Side-chain replacements in a minibinder against a putative nitroreductase

The target is a putative NAD(P)H nitroreductase from Porticoccaceae bacterium.

Target sequence: MMSKEFIKVMGNRQSFSRLFDPPPDTKLMKDILVASLRSPDHMGLRPYRFILISGEQRNKLGELFAEHKLDISVDENPEISHVAKQKAFRAPLIIVGIVSFQENQRVPRWEQKIAAAGVIHNIGLGVYASGFGSIWRTGDFASSDIVRKGLKVNSNEEIIGFLYVGSRPEKQRKLKPAAIDDFFSYWSD

Starting binder sequence: SEEAYELLEEYAADGMSAEDYYQLRIFILFSANGAMDGDEFDDFREHFEDSESADLFYRLVEIFYG

The two are predicted to dock like this:
């Protein structure tokens, strides 16, 4: 019975691009974050860190987004700057996922990135299970030198995405089950 | 791009919601300036999936992205 509830959460989880106040309260969010660190992590490297951005600190993130879009634009249009800045306000809480690579002969960088991604995925599951919503976005902000520098992301680190977290709308999409045989097969002759 | 804005105004003259007009104008602005990323493109696609402006949206996609 308890295992079926967890499997239901896994199967019903979806992303929500429209996210509202309030985010999970501090106690609930801490419980989710602690649990999320159970992501498998070869040799226990813990090759990651996360930045939580909320409230007025989103202004600073929005300025980085705006600066990035203006930097890559053909033309300096203040409307591009404005629209880009607003993307930092799409949710009340933003969690920046950062893989912090460590030199290790047994643990290649791709495994370390997977460990970090597993934590973000676990956060999303915990948020959904708690009645809230999230969306994991990457886009060009995740690879922006301007954004990376502004968030003090080191040369041995990469942003693996931005998890936007907040209250979800009451209506949820009807999900289409994937055809299991499209992805899973038994090894045989 | 001048072609894209002209097309938007032609469709708008026959009636268009204010929200769709705004979204299409931002789509053109970002596309013409090289500011569009895949995450943003997906947001526009989702917005127009069931919109009466879907035909125009995909014509604009063709103009900017082939």
């Amino acid at each position: 019975m308890m295992s079926k509830e967890f499997i239901k959460v896994m199967g019903n989880r979806q992303s929500f691009s429209r996210l509202f106040d309030p985010p999970p309260d501090t106690k609930l969010m801490k419980d989710i974050l602690v649990a999320s660190l159970r992501s498998p992590d070869h040799m226990g490297l813990r090759p990651y860190r996360f930045i939580l951005i909320s409230g007025e600190q989103r202004n600073k993130l929005g300025e980085l987004f705006a600066e990035h879009k203006l930097d890559i634009s053909v033309d300096e249009n203040p409307e591009i700057s404005h629209v880009a800045k607003q993307k930092a306000f799409r949710a009340p809480l933003i969690i920046v996922g950062i893989v912090s690579f460590q030199e290790n002969q047994r643990v290649p960088r791709w495994e370390q990135k997977i460990a970090a991604a597993g934590v973000i995925h676990n956060i999303g599951l915990g948020v959904y299970a708690s009645g809230f919503g999230s969306i994991w976005r990457t886009g060009d902000f995740a690879s922006s030198d301007i954004v990376r520098k502004g968030l003090k992301v080191n040369s041995n680190e990469e942003i693996i995405g931005f998890l936007y977290v907040g209250s979800r709308p009451e209506k949820q999409r009807k999900l289409k089950p994937a055809a299991i045989d499209d992805f899973f097969s038994y090894w045989s002759d | 791009s001048e072609e894209a804005y002209e097309l938007l105004e032609e469709y708008a003259a026959d009636g268009m919601s204010a929200e769709d007009y705004y979204q299409l104008r931002i789509f053109i602005l970002f596309s013409a300036n090289g500011a569009m990323d895949g995450d943003e493109f997906d947001d526009f696609r989702e917005h127009f999936e069931d919109s009466e402006s879907a035909d125009l949206f995909y014509r604009l996609v063709e103009i900017f992205y082939g």

All structures and binding changes here are computational predictions, and none has been checked by experiment.

Trial 1. The binder's Ala35, in a loop, makes a backbone hydrogen bond to target Lys69. Does A35V leave binding unchanged? Result: No, predicted binding goes up, and this variant becomes the parent sequence. Val35 keeps the hydrogen bond and rests against target Ile72 and Ser73, while binder Asn33 gains a hydrogen bond to Ser73. Valine probably fills space that alanine leaves empty.

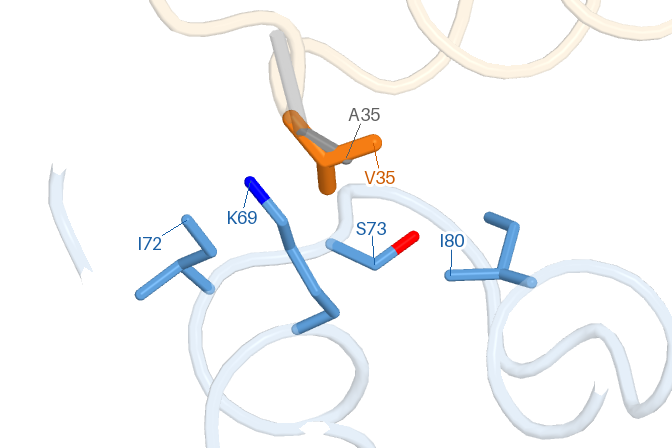
A35V beside target Lys69, Ile72, Ser73 and Ile80, with the old side chain gray, the new one orange and target residues blue. In every panel, a dashed line is a polar contact in that particular model; only those that persist from model to model count as bonds in the text.

Trial 2. Binder Ile26, in helix 2, lies against target Glu79 and Val83, and binder Glu46, in helix 3, grazes target Ser17. Is I26Y/E46T any cause for concern? Result: Yes, binding is predicted to worsen. Tyr26 meets the same partners, Thr46 has no lasting target contact, and binder Glu40 now sits near the like charge of target Asp140. That repulsion or tyrosine's bulk may contribute, but neither replacement is tested alone.

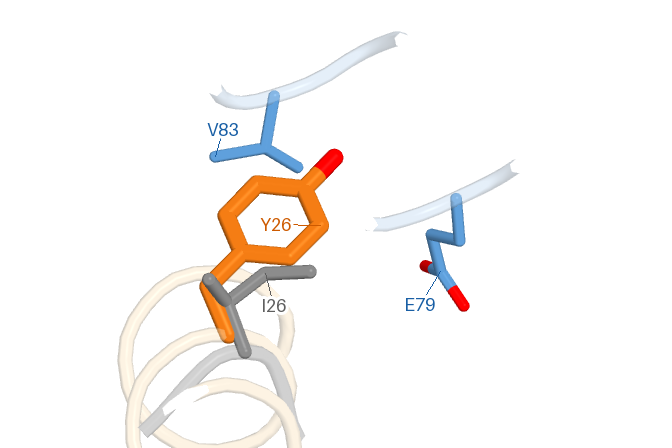
I26Y beside target Glu79 and Val83.

Trial 3. Binder Ala32, in helix 2, brushes target Val74. The binder's loop residue Asp37 forms a salt bridge with target Lys69, lies against Gly139 and Asp140, and hydrogen-bonds to the Asp140 backbone despite their like charges. Should A32M/D37K count as a downgrade from the parent sequence? Result: Yes, a large predicted downgrade. No reliable bound structure emerges. A positive charge facing Lys69 is a plausible cause, though the methionine may share the blame.

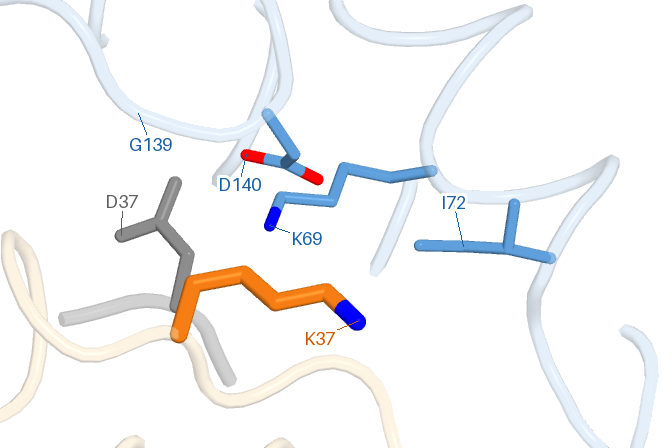
D37K beside target Lys69, Ile72, Gly139 and Asp140.

Trial 4. D37T alone replaces the binder aspartate that links target Lys69 and the Asp140 backbone. Could it give a tighter hold? Result: No, the computed hold is far looser. The binder cannot be placed with confidence. Threonine removes a negative charge near Asp140, but any relief seems outweighed by giving up the carboxylate that pairs with Lys69.

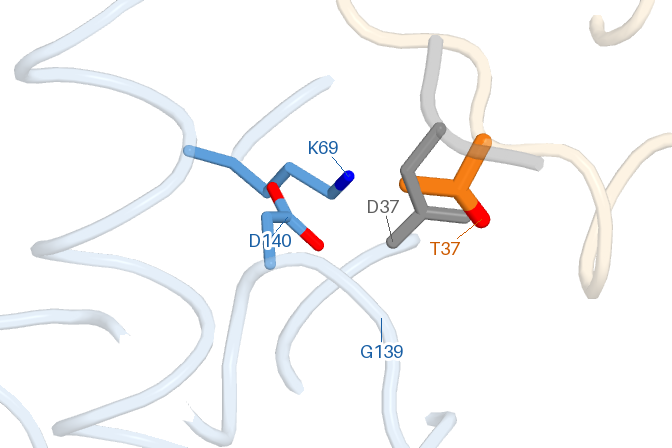
D37T beside target Lys69, Gly139 and Asp140.

Trial 5. Binder Asp43, in helix 3, forms salt bridges with target Arg90 and Arg137. Which binds more strongly, D43R or the parent sequence? Result: The parent sequence, by a wide predicted margin. The variant yields no dependable complex to inspect. An arginine here would give up both bridges and face two positive side chains, which probably explains the loss.

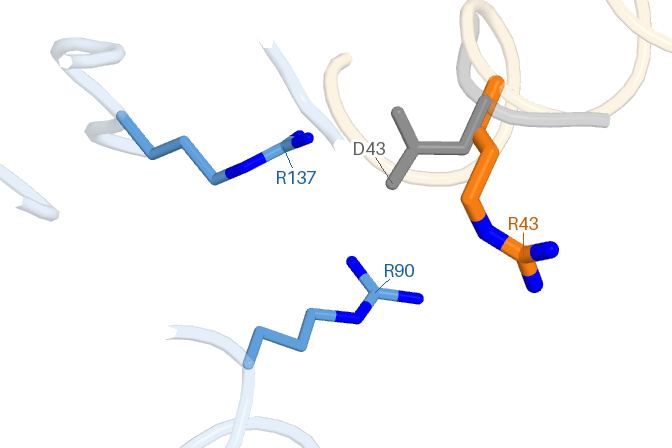
D43R beside target Arg90 and Arg137.

Trial 6. D37S puts a small hydroxyl side chain where binder Asp37 engages target Lys69, Gly139 and Asp140. Does binding stay the same? Result: No, it is predicted to go down. Ser37 retains only the packing against Asp140, and binder Asp39 loses its salt bridge to target Arg90. The penalty is smaller than with threonine, perhaps because unbranched serine fits the loop more easily.

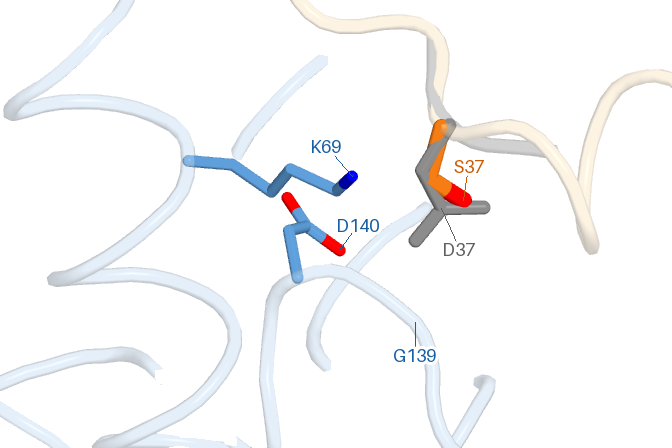
D37S beside target Lys69, Gly139 and Asp140.

Trial 7. Binder Val35 touches target Ile72 and Ser73, with a backbone hydrogen bond to Lys69. Is there reason to worry about V35L? Result: Yes, weaker binding is expected. Leu35 keeps those contacts and adds packing against target Lys69 and Ile80, while binder Leu29 and Glu46 gain contacts too. However, binder Asn33 loses its backbone bond to target Val74 and its contact with Ile80, and binder Glu40 loses its bridge to target Lys87. The longer side chain may nudge its neighbors out of place.

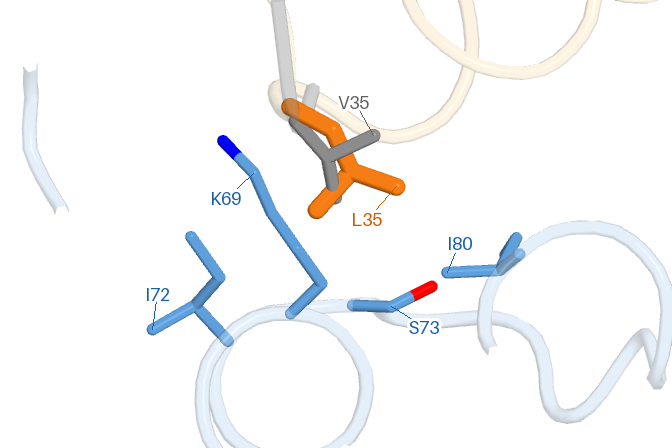
V35L beside target Lys69, Ile72, Ser73 and Ile80.

Trial 8. In helix 2, binder Ile26 contacts target Glu79 and Val83, and binder Phe30 covers target Ile80 and Val83. Is I26L/F30Y a step down from the parent sequence? Result: Yes, a predicted step down. Leu26 only skims its partners, Tyr30 loses Ile80, and binder Asp39 loses its bridge to target Arg90. This hydrophobic patch may be sensitive to altered branching, an added hydroxyl or both.

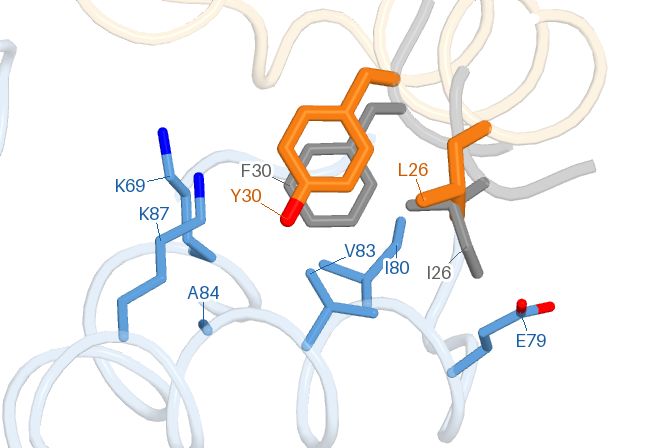
I26L/F30Y beside target Lys69, Glu79, Ile80, Val83, Ala84 and Lys87.

Trial 9. Binder Leu29, in helix 2, sits against target Glu79 and Ile80. Could L29Y tighten the binder's grip? Result: No, the modelled grip is much looser. The binder's position becomes uncertain, so contacts cannot show why. A rigid aromatic ring may be too large for the space leucine occupies.

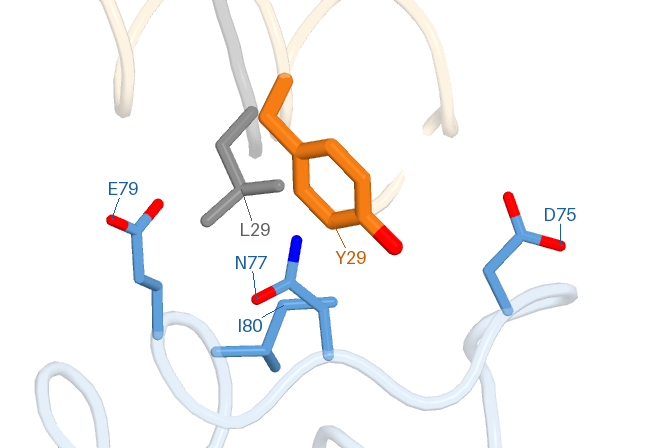
L29Y beside target Asp75, Asn77, Glu79 and Ile80.

Trial 10. Binder Leu24, in helix 2, has no regular target contact, while binder Glu40, in helix 3, forms salt bridges with target Lys69 and Lys87. Which is the stronger binder, L24A/E40Y or the parent sequence? Result: The variant is predicted to be stronger and becomes the parent sequence. Ala24 stays off the interface, and Tyr40 lies against target Lys69, Lys87 and Phe141. Binder Asp39 gains a bridge to Lys87, and binder Leu29 and Val35 reach target Asn77 and Ile80, respectively. The ring plausibly suits Phe141 and the lysines' hydrocarbon stems, though its contribution cannot be separated from that of L24A.

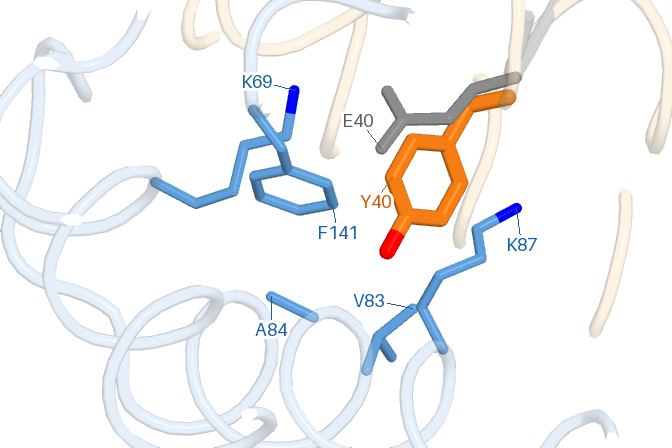
E40Y beside target Lys69, Val83, Ala84, Lys87 and Phe141.

Trial 11. Binder Tyr22, in helix 2, makes only glancing contact with target Glu79 and Val83. Does Y22R leave binding as it is? Result: No, predicted binding falls sharply. Arg22 finds no stable partner, and binder Ile26 loses contact with Glu79. Binder Asp39 trades its bridges to target Lys87 and Arg90 for hydrogen bonds to the Thr138 and Gly139 backbone. These distant changes suggest that the whole binder shifts.

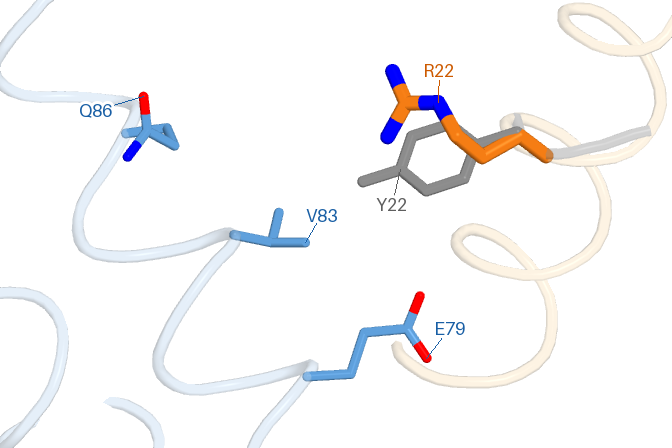
Y22R beside target Glu79, Val83 and Gln86.

Trial 12. Binder Asp14, in helix 1, makes no consistent contact with the target. Is D14G any cause for concern? Result: No, it is predicted to enhance binding, and it joins the parent sequence. Gly14 also stays clear of the target. Binder Asp39 gains a backbone hydrogen bond to target Arg137, while binder Asp42 loses a bridge to that arginine and binder Val35 loses packing against target Lys69. These contacts do not clearly explain the gain.

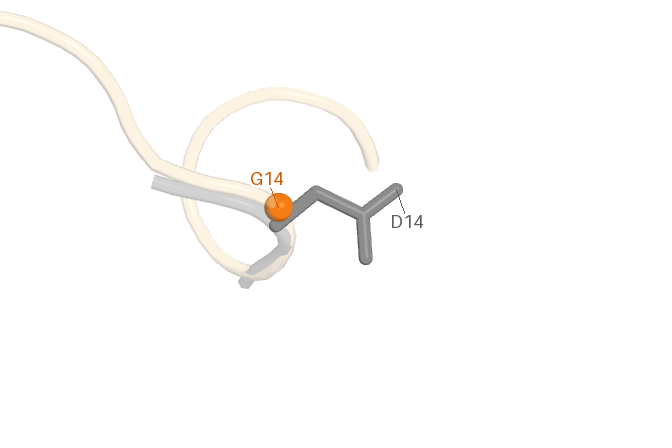
D14G, with no target residue near enough to be drawn.

Trial 13. Binder Asp37 still bonds to target Lys69 and the Asp140 backbone. Should D37V be considered a downgrade? Result: Yes, the computed downgrade is severe. No trustworthy bound arrangement is found. Valine's side chain can supply neither polar bond, and like threonine it branches next to the backbone, which may strain the loop.

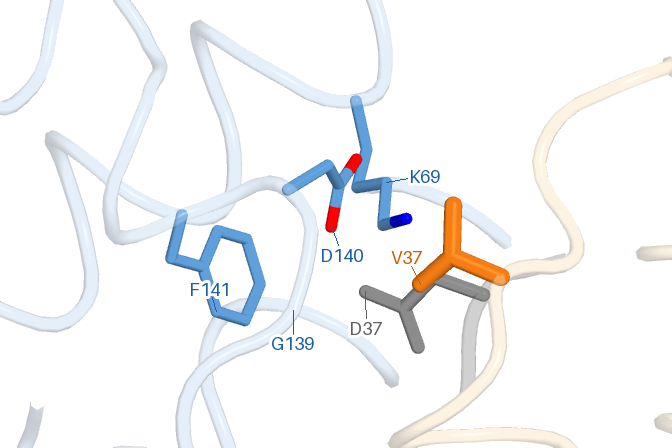
D37V beside target Lys69, Gly139, Asp140 and Phe141.

Trial 14. Binder Phe30 contacts target Ile80 and Val83, and binder Val35 nestles among target Ile72, Ser73 and Ile80. Could F30W/V35F hold the target more tightly? Result: No, a far looser hold is predicted. The complex is too uncertain to read. Two enlarged side chains beside Ile80 probably overcrowd it, although either replacement might be enough.

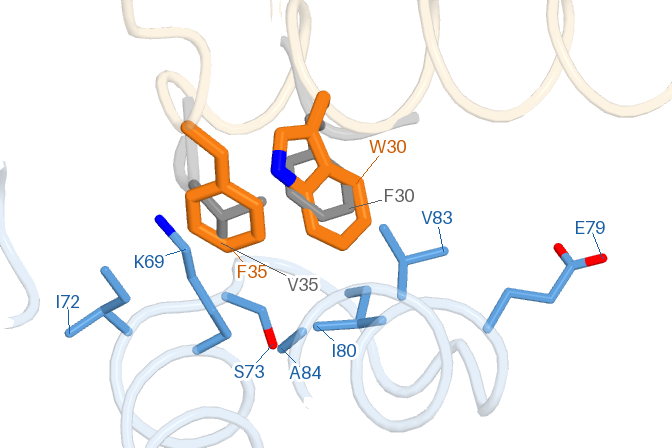
F30W/V35F beside target Lys69, Ile72, Ser73, Glu79, Ile80, Val83 and Ala84.

Trial 15. D37T returns in a parent sequence that has since gained D14G/L24A/E40Y, with binder Asp37 still engaging target Lys69, Gly139 and Asp140. Which binds more strongly, the variant or the parent sequence? Result: The parent sequence is predicted to be far stronger. Thr37 touches Asp140 but makes neither of aspartate's polar bonds. Binder Val35 regains packing against Lys69, yet binder Asp39 loses its bridges to target Lys87 and Arg90 and its backbone bond to Arg137. Asp37 may therefore also help position Asp39.

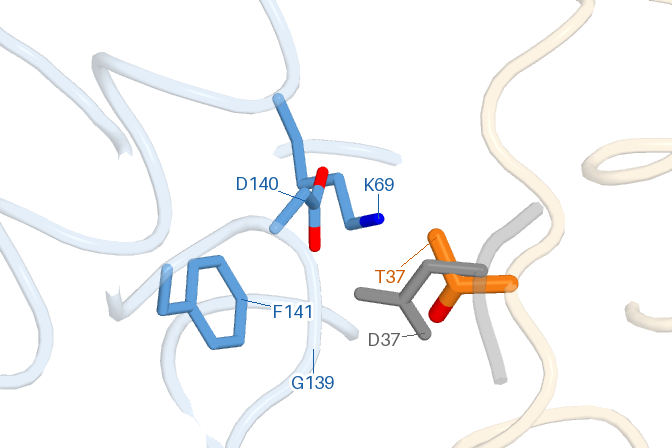
D37T beside target Lys69, Gly139, Asp140 and Phe141.

Trial 16. Binder Arg25, in helix 2, forms a salt bridge with target Glu79, and binder Asp39, in helix 3, bridges to target Lys87, Arg90 and Arg137. Is binding unchanged by R25N/D39N? Result: No, it is predicted to drop steeply. All these bridges vanish. Asn25 has no lasting contact, while Asn39 touches target Arg137 and Gly139 and hydrogen-bonds to the Thr138 backbone. Binder Tyr22 gains a hydrogen bond to Glu79. Neutral contacts seem a poor substitute for the charge pairs, though each replacement's share is unknown.

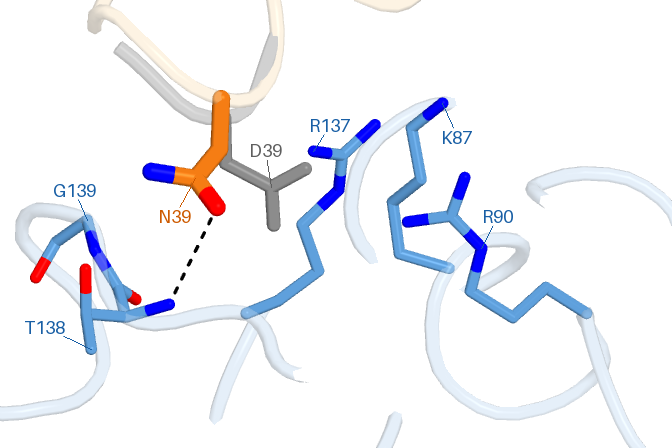
D39N beside target Lys87, Arg90, Arg137, Thr138 and Gly139.

The best design carries D14G/L24A/A35V/E40Y. It has a confidently modelled interface and is predicted to bind far better than the starting binder.

Final binder sequence: SEEAYELLEEYAAGGMSAEDYYQARIFILFSANGVMDGDYFDDFREHFEDSESADLFYRLVEIFYG

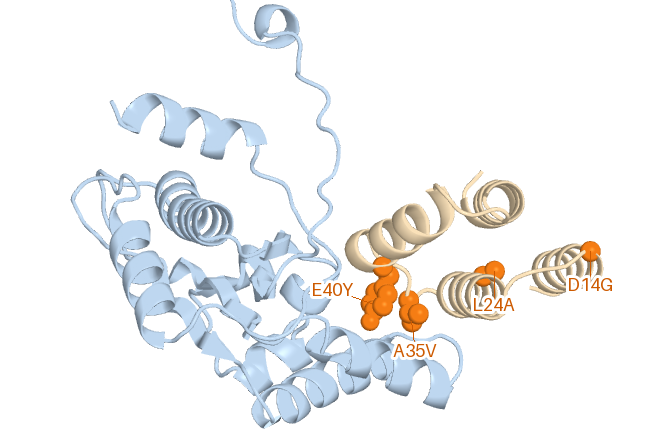
The whole final complex, with the target pale blue, the binder pale orange and side chains that differ from the start as orange spheres.

The predictions favor a binder that pairs acidic side chains with the target's basic ones. Binder Asp39 and Asp43 face target Lys87, Arg90 and Arg137, while binder Asp37 links target Lys69 to the Asp140 backbone. Binder position 40 need not be acidic: tyrosine there lies against target Lys69, Lys87 and Phe141 and is favored, at least alongside Ala24.

They also favor snug hydrophobic packing, with binder Ile26, Leu29 and Phe30 around target Ile80 and Val83, and binder Val35 beside target Ile72. Polar contacts border this patch, from binder Arg25 to target Glu79 and from binder Asn33 to the target loop at Ser73, Val74 and Asp75. Binder Gly14 is favored for reasons that remain unclear.

The binder changes to avoid, by these predictions, are replacing Asp37, reversing the charge of Asp43, neutralizing Arg25 and Asp39 together, exchanging Tyr22 for arginine, and crowding the hydrophobic patch with larger side chains.